# Nanobody design against YedF

The target was the sulfurtransferase-like selenium metabolism protein YedF from Actinomycetota.

Target sequence: MTKRILMTADHIGADDELGRVLARNFLYALARDPKPPVAVMLMHSAVRLACEGSGSLDDLKLLEESGVAVAACGTCLDYLGLKDQLAVGQVGTMLDGVSAMLGDEAVLTIR

Starting nanobody, numbered sequentially: QVQLQESGGGLVQAGGSLRLSCAASGNTFSVGNYGWYRQAPGKEREFVAAISYDGSTRYADSVKGRFTISRDNAKNTVYLQMNSLKPEDTAVYYCASSLRTYWGQGTQVTVSS

Here is the predicted structure of the unmutated complex.
Amino acid sequence: MTKRILMTADHIGADDELGRVLARNFLYALARDPKPPVAVMLMHSAVRLACEGSGSLDDLKLLEESGVAVAACGTCLDYLGLKDQLAVGQVGTMLDGVSAMLGDEAVLTIR
Amino acid sequence: QVQLQESGGGLVQAGGSLRLSCAASGNTFSVGNYGWYRQAPGKEREFVAAISYDGSTRYADSVKGRFTISRDNAKNTVYLQMNSLKPEDTAVYYCASSLRTYWGQGTQVTVSS
Repeated sequence: MTKRILMTADHIGADDELGRVLARNFLYALARDPKPPVAVMLMHSAVRLACEGSGSLDDLKLLEESGVAVAACGTCLDYLGLKDQLAVGQVGTMLDGVSAMLGDEAVLTIR
Repeated sequence: QVQLQESGGGLVQAGGSLRLSCAASGNTFSVGNYGWYRQAPGKEREFVAAISYDGSTRYADSVKGRFTISRDNAKNTVYLQMNSLKPEDTAVYYCASSLRTYWGQGTQVTVSS
């Protein structure tokens, strides 16, 4: 069963060094799993993971090149001043995000 | 709900060109993101190109400089201009909406050497 991944922060669990390590490790493992997700949706601070300077850019590019849709929330990028720094994936819209969440694939939220 | 229909595939000699079209139906084309994917026999489906609602584009490294994705919001259509075609471009090409929620049925592209 294919899934969509929603990440809502640039960390998993607490906003500390361990949380940021876990988020990086999650994307590293996801990019190499034989059963890729349909999409990786990035919201709130998670959009930083796809922006210049992120340690996850290579893994997100690997996901994208393998056919995974990578999208970063446009409102979030604008608010954080990062829209010109998006290095992997596309600027996503809430309309497309809601359509995906209401679709047939399960959405697994990582927070 | 979006429905997508590809057209323009066919047989072409190496070095040749094709233009694929993807007609989209639905009430949100102008704010949607779209992309092209392809699947060769025995291989996984792979990313080719994407275009955002604001016109920005991304390409797989294997097609940069040869393929151009574009959109015409008045016609609710996404295009893939494929130039300098190679035998390794042979695949079924799929149009998909953002986040891969909706897919077309695909159009075959065959590049003979």

All structures and binding effects described here were predicted by computation, not measured.

## 1. Phenylalanine in place of Leu99

Phenylalanine in place of CDR3's Leu99 gave a poorer predicted binder. Leucine had rested against the target's Met41, Asp96 and Ala100, with a backbone hydrogen bond to Arg4. The variant could not be placed reliably, perhaps because the ring did not fit in these surroundings.

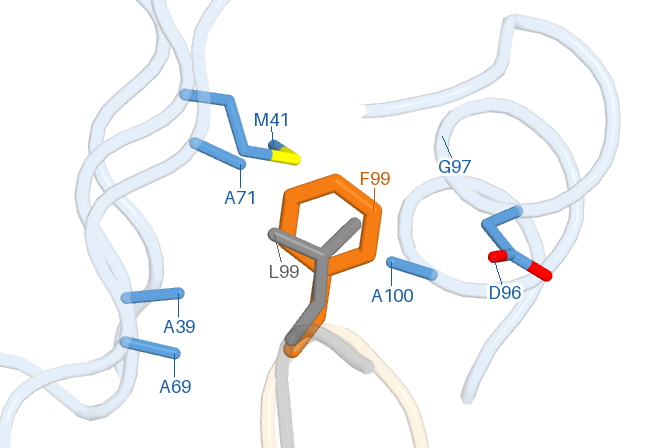
Phenylalanine (orange) replaces Leu99 (gray), with target residues including Met41, Asp96 and Ala100 in blue. Dashes in these pictures mark polar contacts in a single prediction; some don't hold up in repeat predictions, and the text doesn't count them.

## 2. Aspartate in place of Ser52

Predicted affinity fell with aspartate in place of Ser52 in CDR2. Serine had only grazed the target's strand residues Gln90 and Val91, and the variant had no dependable binding position. A charge may be poorly tolerated beside this uncharged stretch.

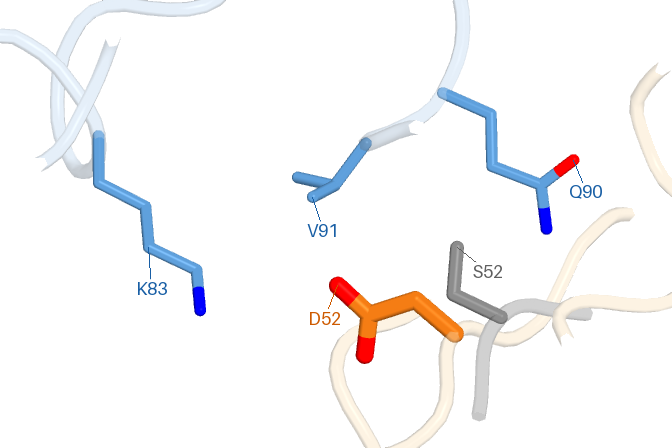
Aspartate replaces Ser52, shown with target Lys83, Gln90 and Val91.

## 3. Serine in place of Gly32

Serine in place of CDR1's Gly32 brought a large predicted gain and became the running best. Glycine had scarcely reached the target's helical Asp96, whereas serine hydrogen-bonded to it. A small hydroxyl group suits a carboxylate partner, and this probably outweighed losing the backbone bond from binder Ile51 to target Gln90.

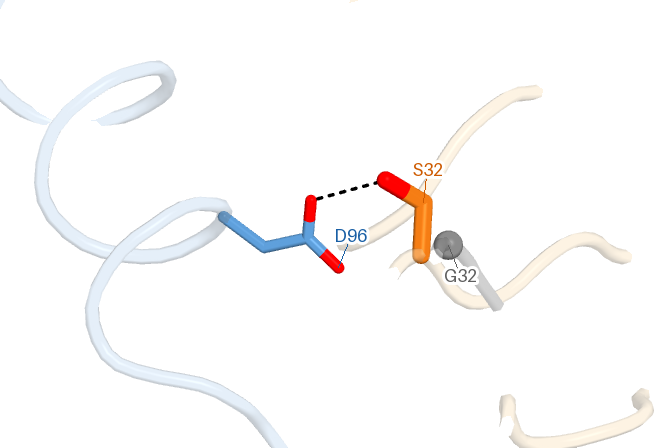
Serine replaces Gly32, shown with target Asp96.

## 4. Phenylalanine in place of Leu99

With Ser32 present, phenylalanine in place of Leu99 sent computed binding sharply down. The ring kept leucine's contacts and added the target's Ala71, Asp96 and Gly97. Binder Ile51 regained its bond to Gln90, but hydrogen bonds from Ser52 to target Gln90 and Arg100 to target Arg4 disappeared. Accommodating the ring may have disturbed its neighbours.

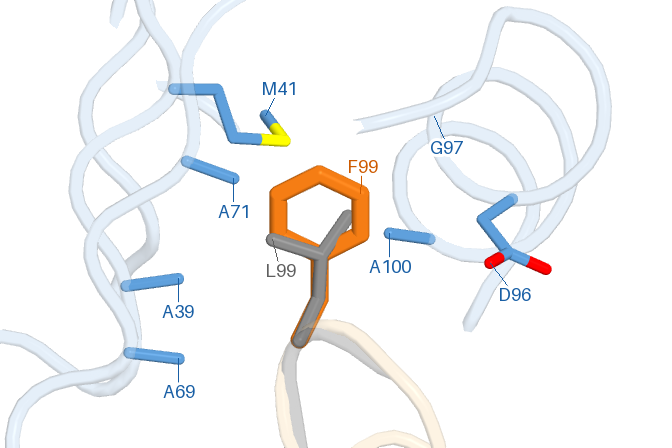
Phenylalanine replaces Leu99 among target residues including Met41, Ala71, Asp96 and Ala100.

## 5. Tyrosine in place of Asp54

Tyrosine in place of CDR2's Asp54 made a far poorer predicted binder. It lay against the target's Lys83 and Val91, which aspartate had only brushed, but binder Ser52 and Asp61 lost hydrogen bonds to target Gln90 and Glu65. Removing a negative charge near Lys83 may also have hurt.

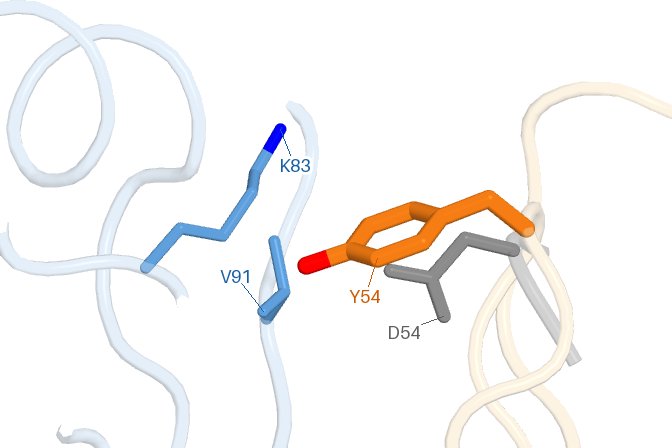
Tyrosine replaces Asp54, shown with target Lys83 and Val91.

## 6. Histidine in place of Thr101

A large predicted loss followed histidine in place of Thr101 in CDR3. Threonine had made slight contact with the target's Arg4, Ser99 and Ala100, and the variant yielded no trustworthy complex. Crowding by the ring was possible, though the contacts did not establish it.

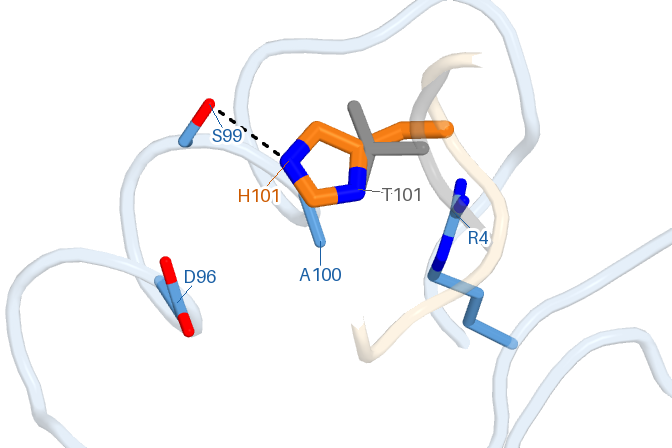
Histidine replaces Thr101, shown with target Arg4, Asp96, Ser99 and Ala100.

## 7. Histidine in place of Phe29

Predicted affinity rose with histidine in place of CDR1's Phe29, and the change was kept. Phenylalanine had no consistent target contact, and histidine merely skimmed Leu95. Nearby, binder Ser30 gained a backbone hydrogen bond to target Ser99, and Ser32 gained bonds to Thr93 and Asp96. Binder Arg58, Ser98 and Leu99 lost some packing. The benefit probably came indirectly, through how CDR1 sat.

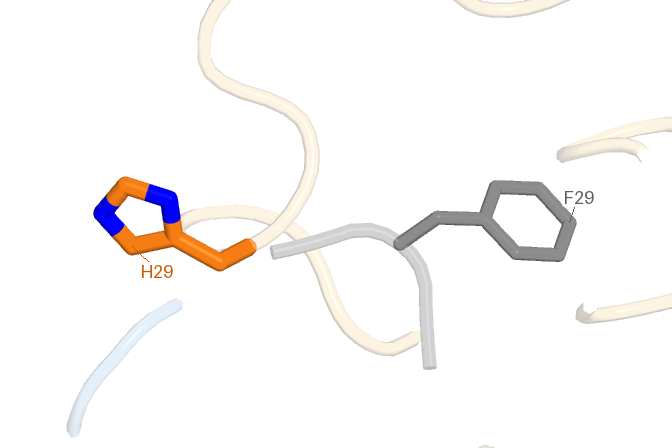
Histidine replaces Phe29, with the old binder overlaid on the new pose and no target residue close enough to draw.

## 8. Phenylalanine in place of Leu99

In the design carrying His29 and Ser32, phenylalanine in place of Leu99 lowered predicted affinity steeply. Leucine had bonded to the target's Arg4 through its backbone and nestled against Met41, Asp96 and Ala100. No reliable arrangement emerged with the ring, suggesting that this background could not accommodate it.

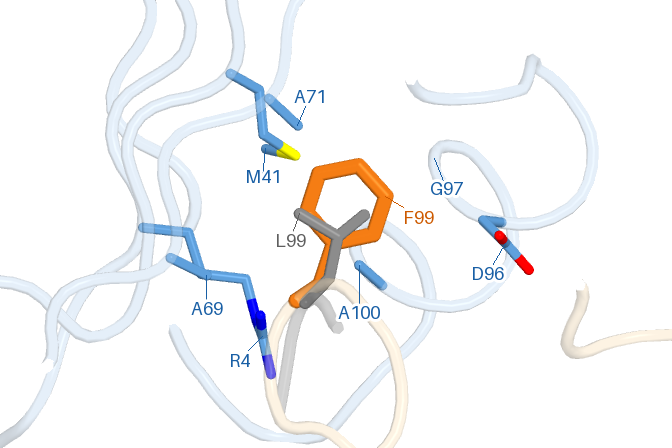
Phenylalanine replaces Leu99 among target residues including Arg4, Met41, Asp96 and Ala100.

## 9. Lysine in place of Ser98

Lysine in place of CDR3's Ser98 produced a better predicted binder, the new running best. Serine had made only marginal contact with the target's Ala69 and Asp96. Lysine lay along Asp96 and Ser99 and formed a salt bridge with Asp96, the likely source of the gain. CDR1 traded the hydrogen bonds acquired in trial 7 for contacts from Val31 to target Leu95 and Asn33 to target Gln90.

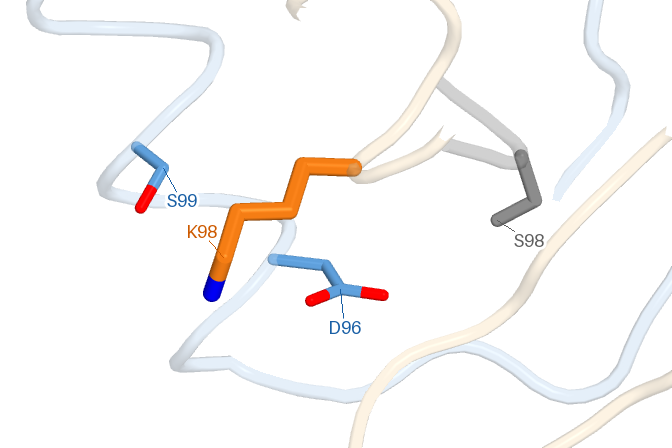
Lysine replaces Ser98 beside target Asp96 and Ser99, with the old binder overlaid on the new pose.

## 10. Glycine in place of Leu99

Computed binding went far down with glycine in place of Leu99. Leucine had covered the target's Met41 and Ala100, while the variant found no dependable position. Removing the side chain probably left this nonpolar patch unfilled and loosened CDR3.

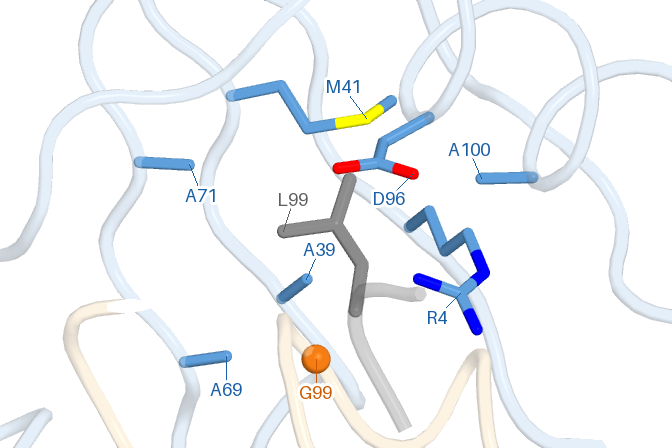
Glycine replaces Leu99 among target residues including Arg4, Met41 and Ala100.

## 11. Aspartate in place of Ser52

Aspartate in place of Ser52 caused a large predicted loss in this background. Serine had been hydrogen-bonded to the target's Gln90, and the variant again could not be placed with confidence. Aspartate cannot donate a side-chain hydrogen bond as serine can, and its charge is costly to bury, which may explain both results.

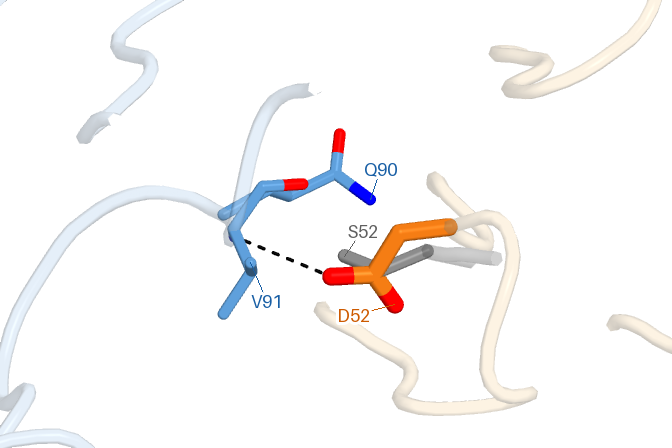
Aspartate replaces Ser52, shown with target Gln90 and Val91.

## 12. Asparagine in place of Tyr59

With asparagine in place of CDR2's Tyr59, predicted affinity fell. Both residues only grazed the target's Glu65, and binder Arg58 actually gained packing against Glu64. The contacts did not explain the loss.

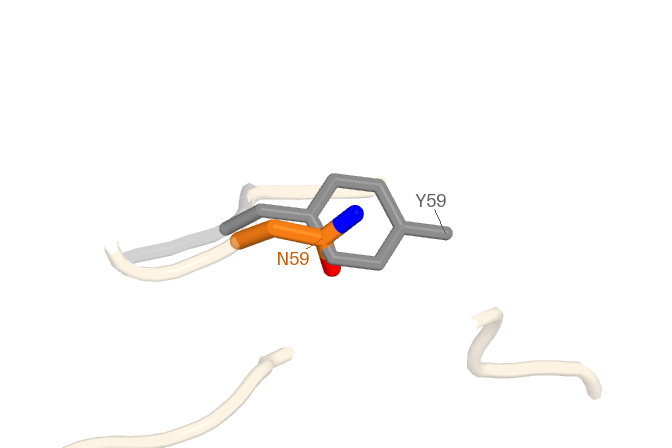
Asparagine replaces Tyr59, with no target residue close enough to draw.

## 13. Histidine in place of Tyr53

Histidine in place of CDR2's Tyr53 was a predicted loss. Both rings rested on the target's Val91 and Thr93. The smaller, more polar histidine may have covered that surface less effectively.

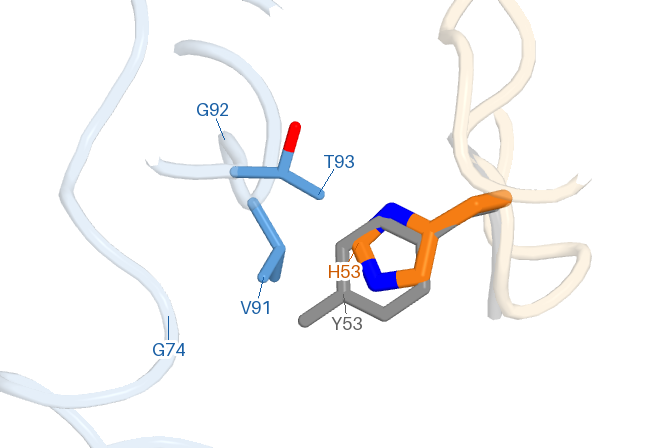
Histidine replaces Tyr53, shown with target Gly74, Val91, Gly92 and Thr93.

## 14. Tyrosine in place of Arg58

Tyrosine in place of CDR2's Arg58 gave a much poorer predicted binder. Arginine had formed a salt bridge with the target's Glu64, bonded to the Ala87 backbone and stretched across Val88 and Gly89. Tyrosine instead met Gly89 and Gln90 and bonded to the Val91 backbone, while binder Phe47 and Ala50 lost packing. The new contacts apparently could not replace the charge pair.

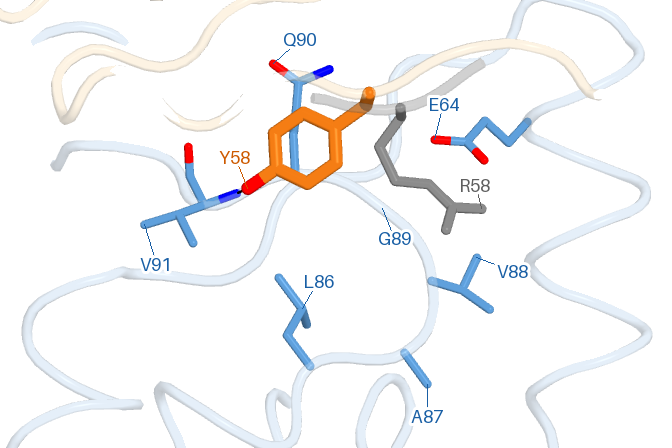
Tyrosine replaces Arg58 among target residues including Glu64, Ala87, Gly89 and Val91.

## 15. Phenylalanine in place of Leu99

With Lys98 present, phenylalanine in place of Leu99 raised predicted affinity and was carried forward. The backbone bond to target Arg4 remained, but the side chain left Met41 and Ala100 for Ala69, Ala71, Gln90, Gly92 and Asp96. Binder Asn33 gained a hydrogen bond to Gln90 as Ile51 lost one, and Ser52 and Tyr53 added contacts with Val91 and Gly92.

Only Lys98 distinguished this background from that of trial 8. Its salt bridge may have positioned CDR3 so that the ring could lie against the target's strands.

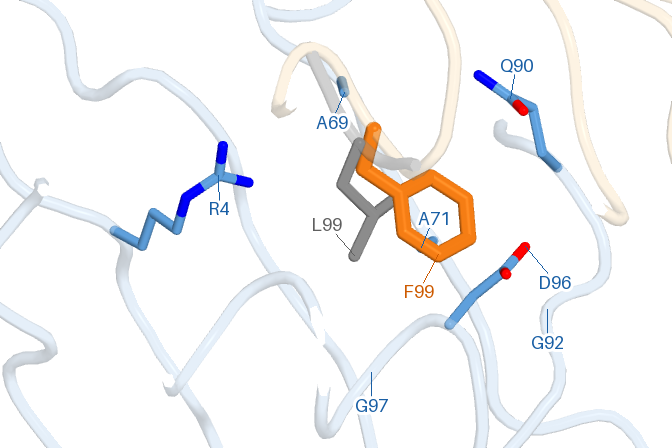
Phenylalanine replaces Leu99 among target residues including Ala69, Ala71, Gln90, Gly92 and Asp96.

## 16. Valine in place of Phe99

Predicted affinity dropped sharply with valine in place of Phe99. Valine kept the backbone bond to target Arg4 and contact with Asp96, but faced Met41 and Ala100, as leucine had. Binder Asn33 lost its bond to Gln90, and Ser52 switched from Val91 to Gln90. Valine was probably too short to reach the surface the ring had covered.

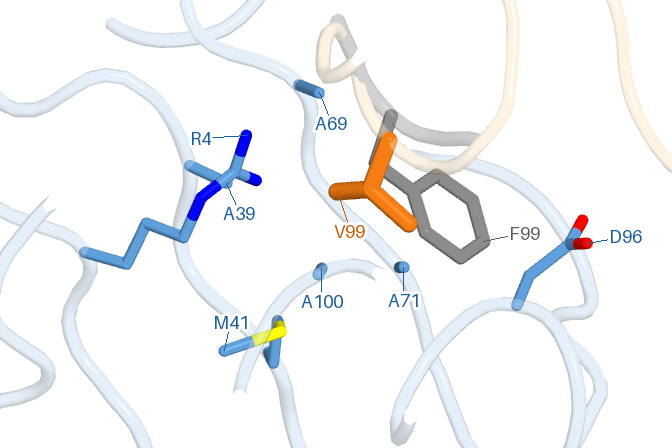
Valine replaces Phe99 among target residues including Met41, Ala71, Asp96 and Ala100.

## 17. Arginine in place of Tyr53

Arginine in place of Tyr53 led to a large predicted loss. Tyrosine had spanned the target's Val91, Gly92 and Thr93, whereas arginine held no lasting contact. Binder Asn33 and Ser52 also lost hydrogen bonds to the Val91 backbone. Together with the histidine result, this suggested that the patch favors a broad aromatic face.

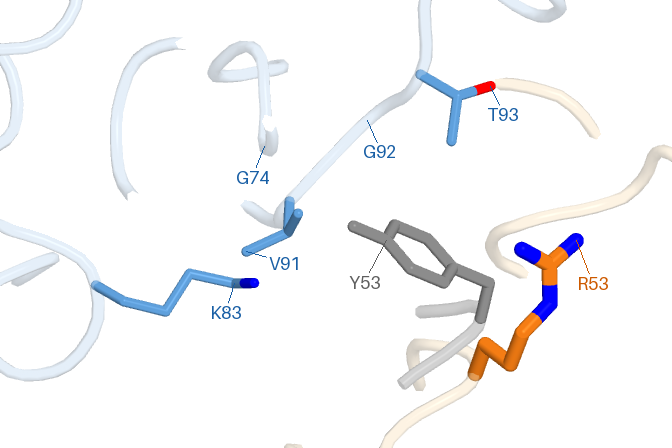
Arginine replaces Tyr53 among target residues including Val91, Gly92 and Thr93.

## 18. Histidine in place of Ser30

Computed binding went up with histidine in place of CDR1's Ser30, and the change was kept. Serine had just brushed the target's Leu95, and histidine had no regular target partner. Binder Val31 gained a backbone hydrogen bond to target Thr93, while Phe99 lost contact with Ala69. The effect was probably indirect, through the shape of CDR1.

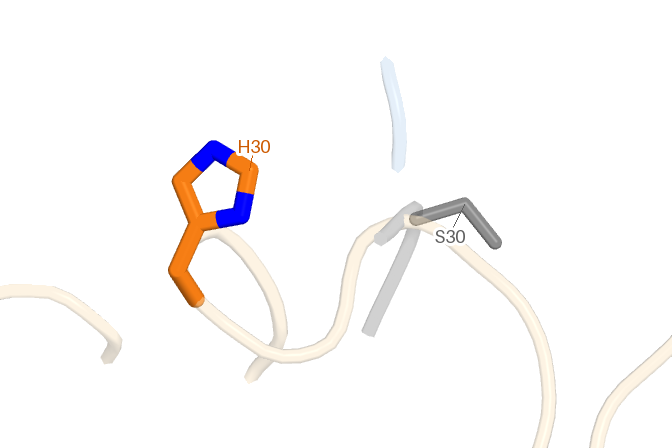
Histidine replaces Ser30, with the old binder overlaid on the new pose and no target residue close enough to draw.

## The resulting design

The best design overall carried His29, His30, Ser32, Lys98 and Phe99. It was a far better predicted binder than the start, with a confidently modelled interface.

Final sequence: QVQLQESGGGLVQAGGSLRLSCAASGNTHHVSNYGWYRQAPGKEREFVAAISYDGSTRYADSVKGRFTISRDNAKNTVYLQMNSLKPEDTAVYYCASKFRTYWGQGTQVTVSS

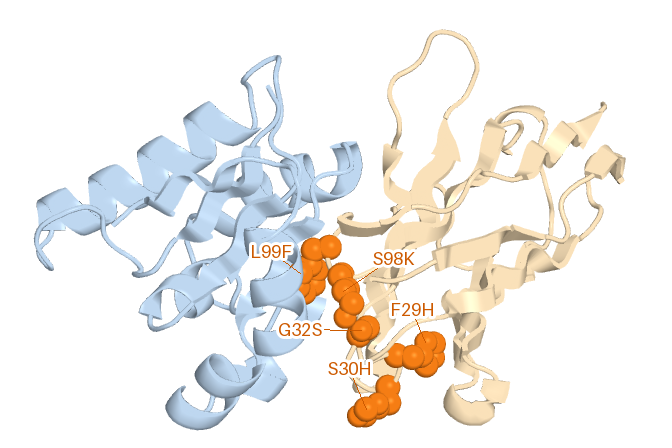
The final complex shows the target in pale blue, the binder in pale orange and the changed side chains as orange spheres.

## What the target wants from a binder

The predictions favored polar partners for the target's acidic residues: a small hydrogen-bond donor at binder position 32 and lysine at 98 for Asp96, and arginine at 58 for Glu64. Along the target's Gln90 to Thr93, they favored a small neutral serine at 52 and a broad tyrosine ring at 53, with Asn33 supplying hydrogen bonds in the model.

Binder position 99 did best with a substantial hydrophobic side chain, but phenylalanine beat leucine only alongside Lys98. The backbone at 99 and 100 bonded to target Arg4. Histidines at 29 and 30 appeared to help indirectly.

The predictions argued against aspartate at 52, glycine or valine at 99, tyrosine at 54 or 58, histidine or arginine at 53, asparagine at 59 and histidine at 101. Added contacts tended not to help when nearby hydrogen bonds or a salt bridge were lost with them.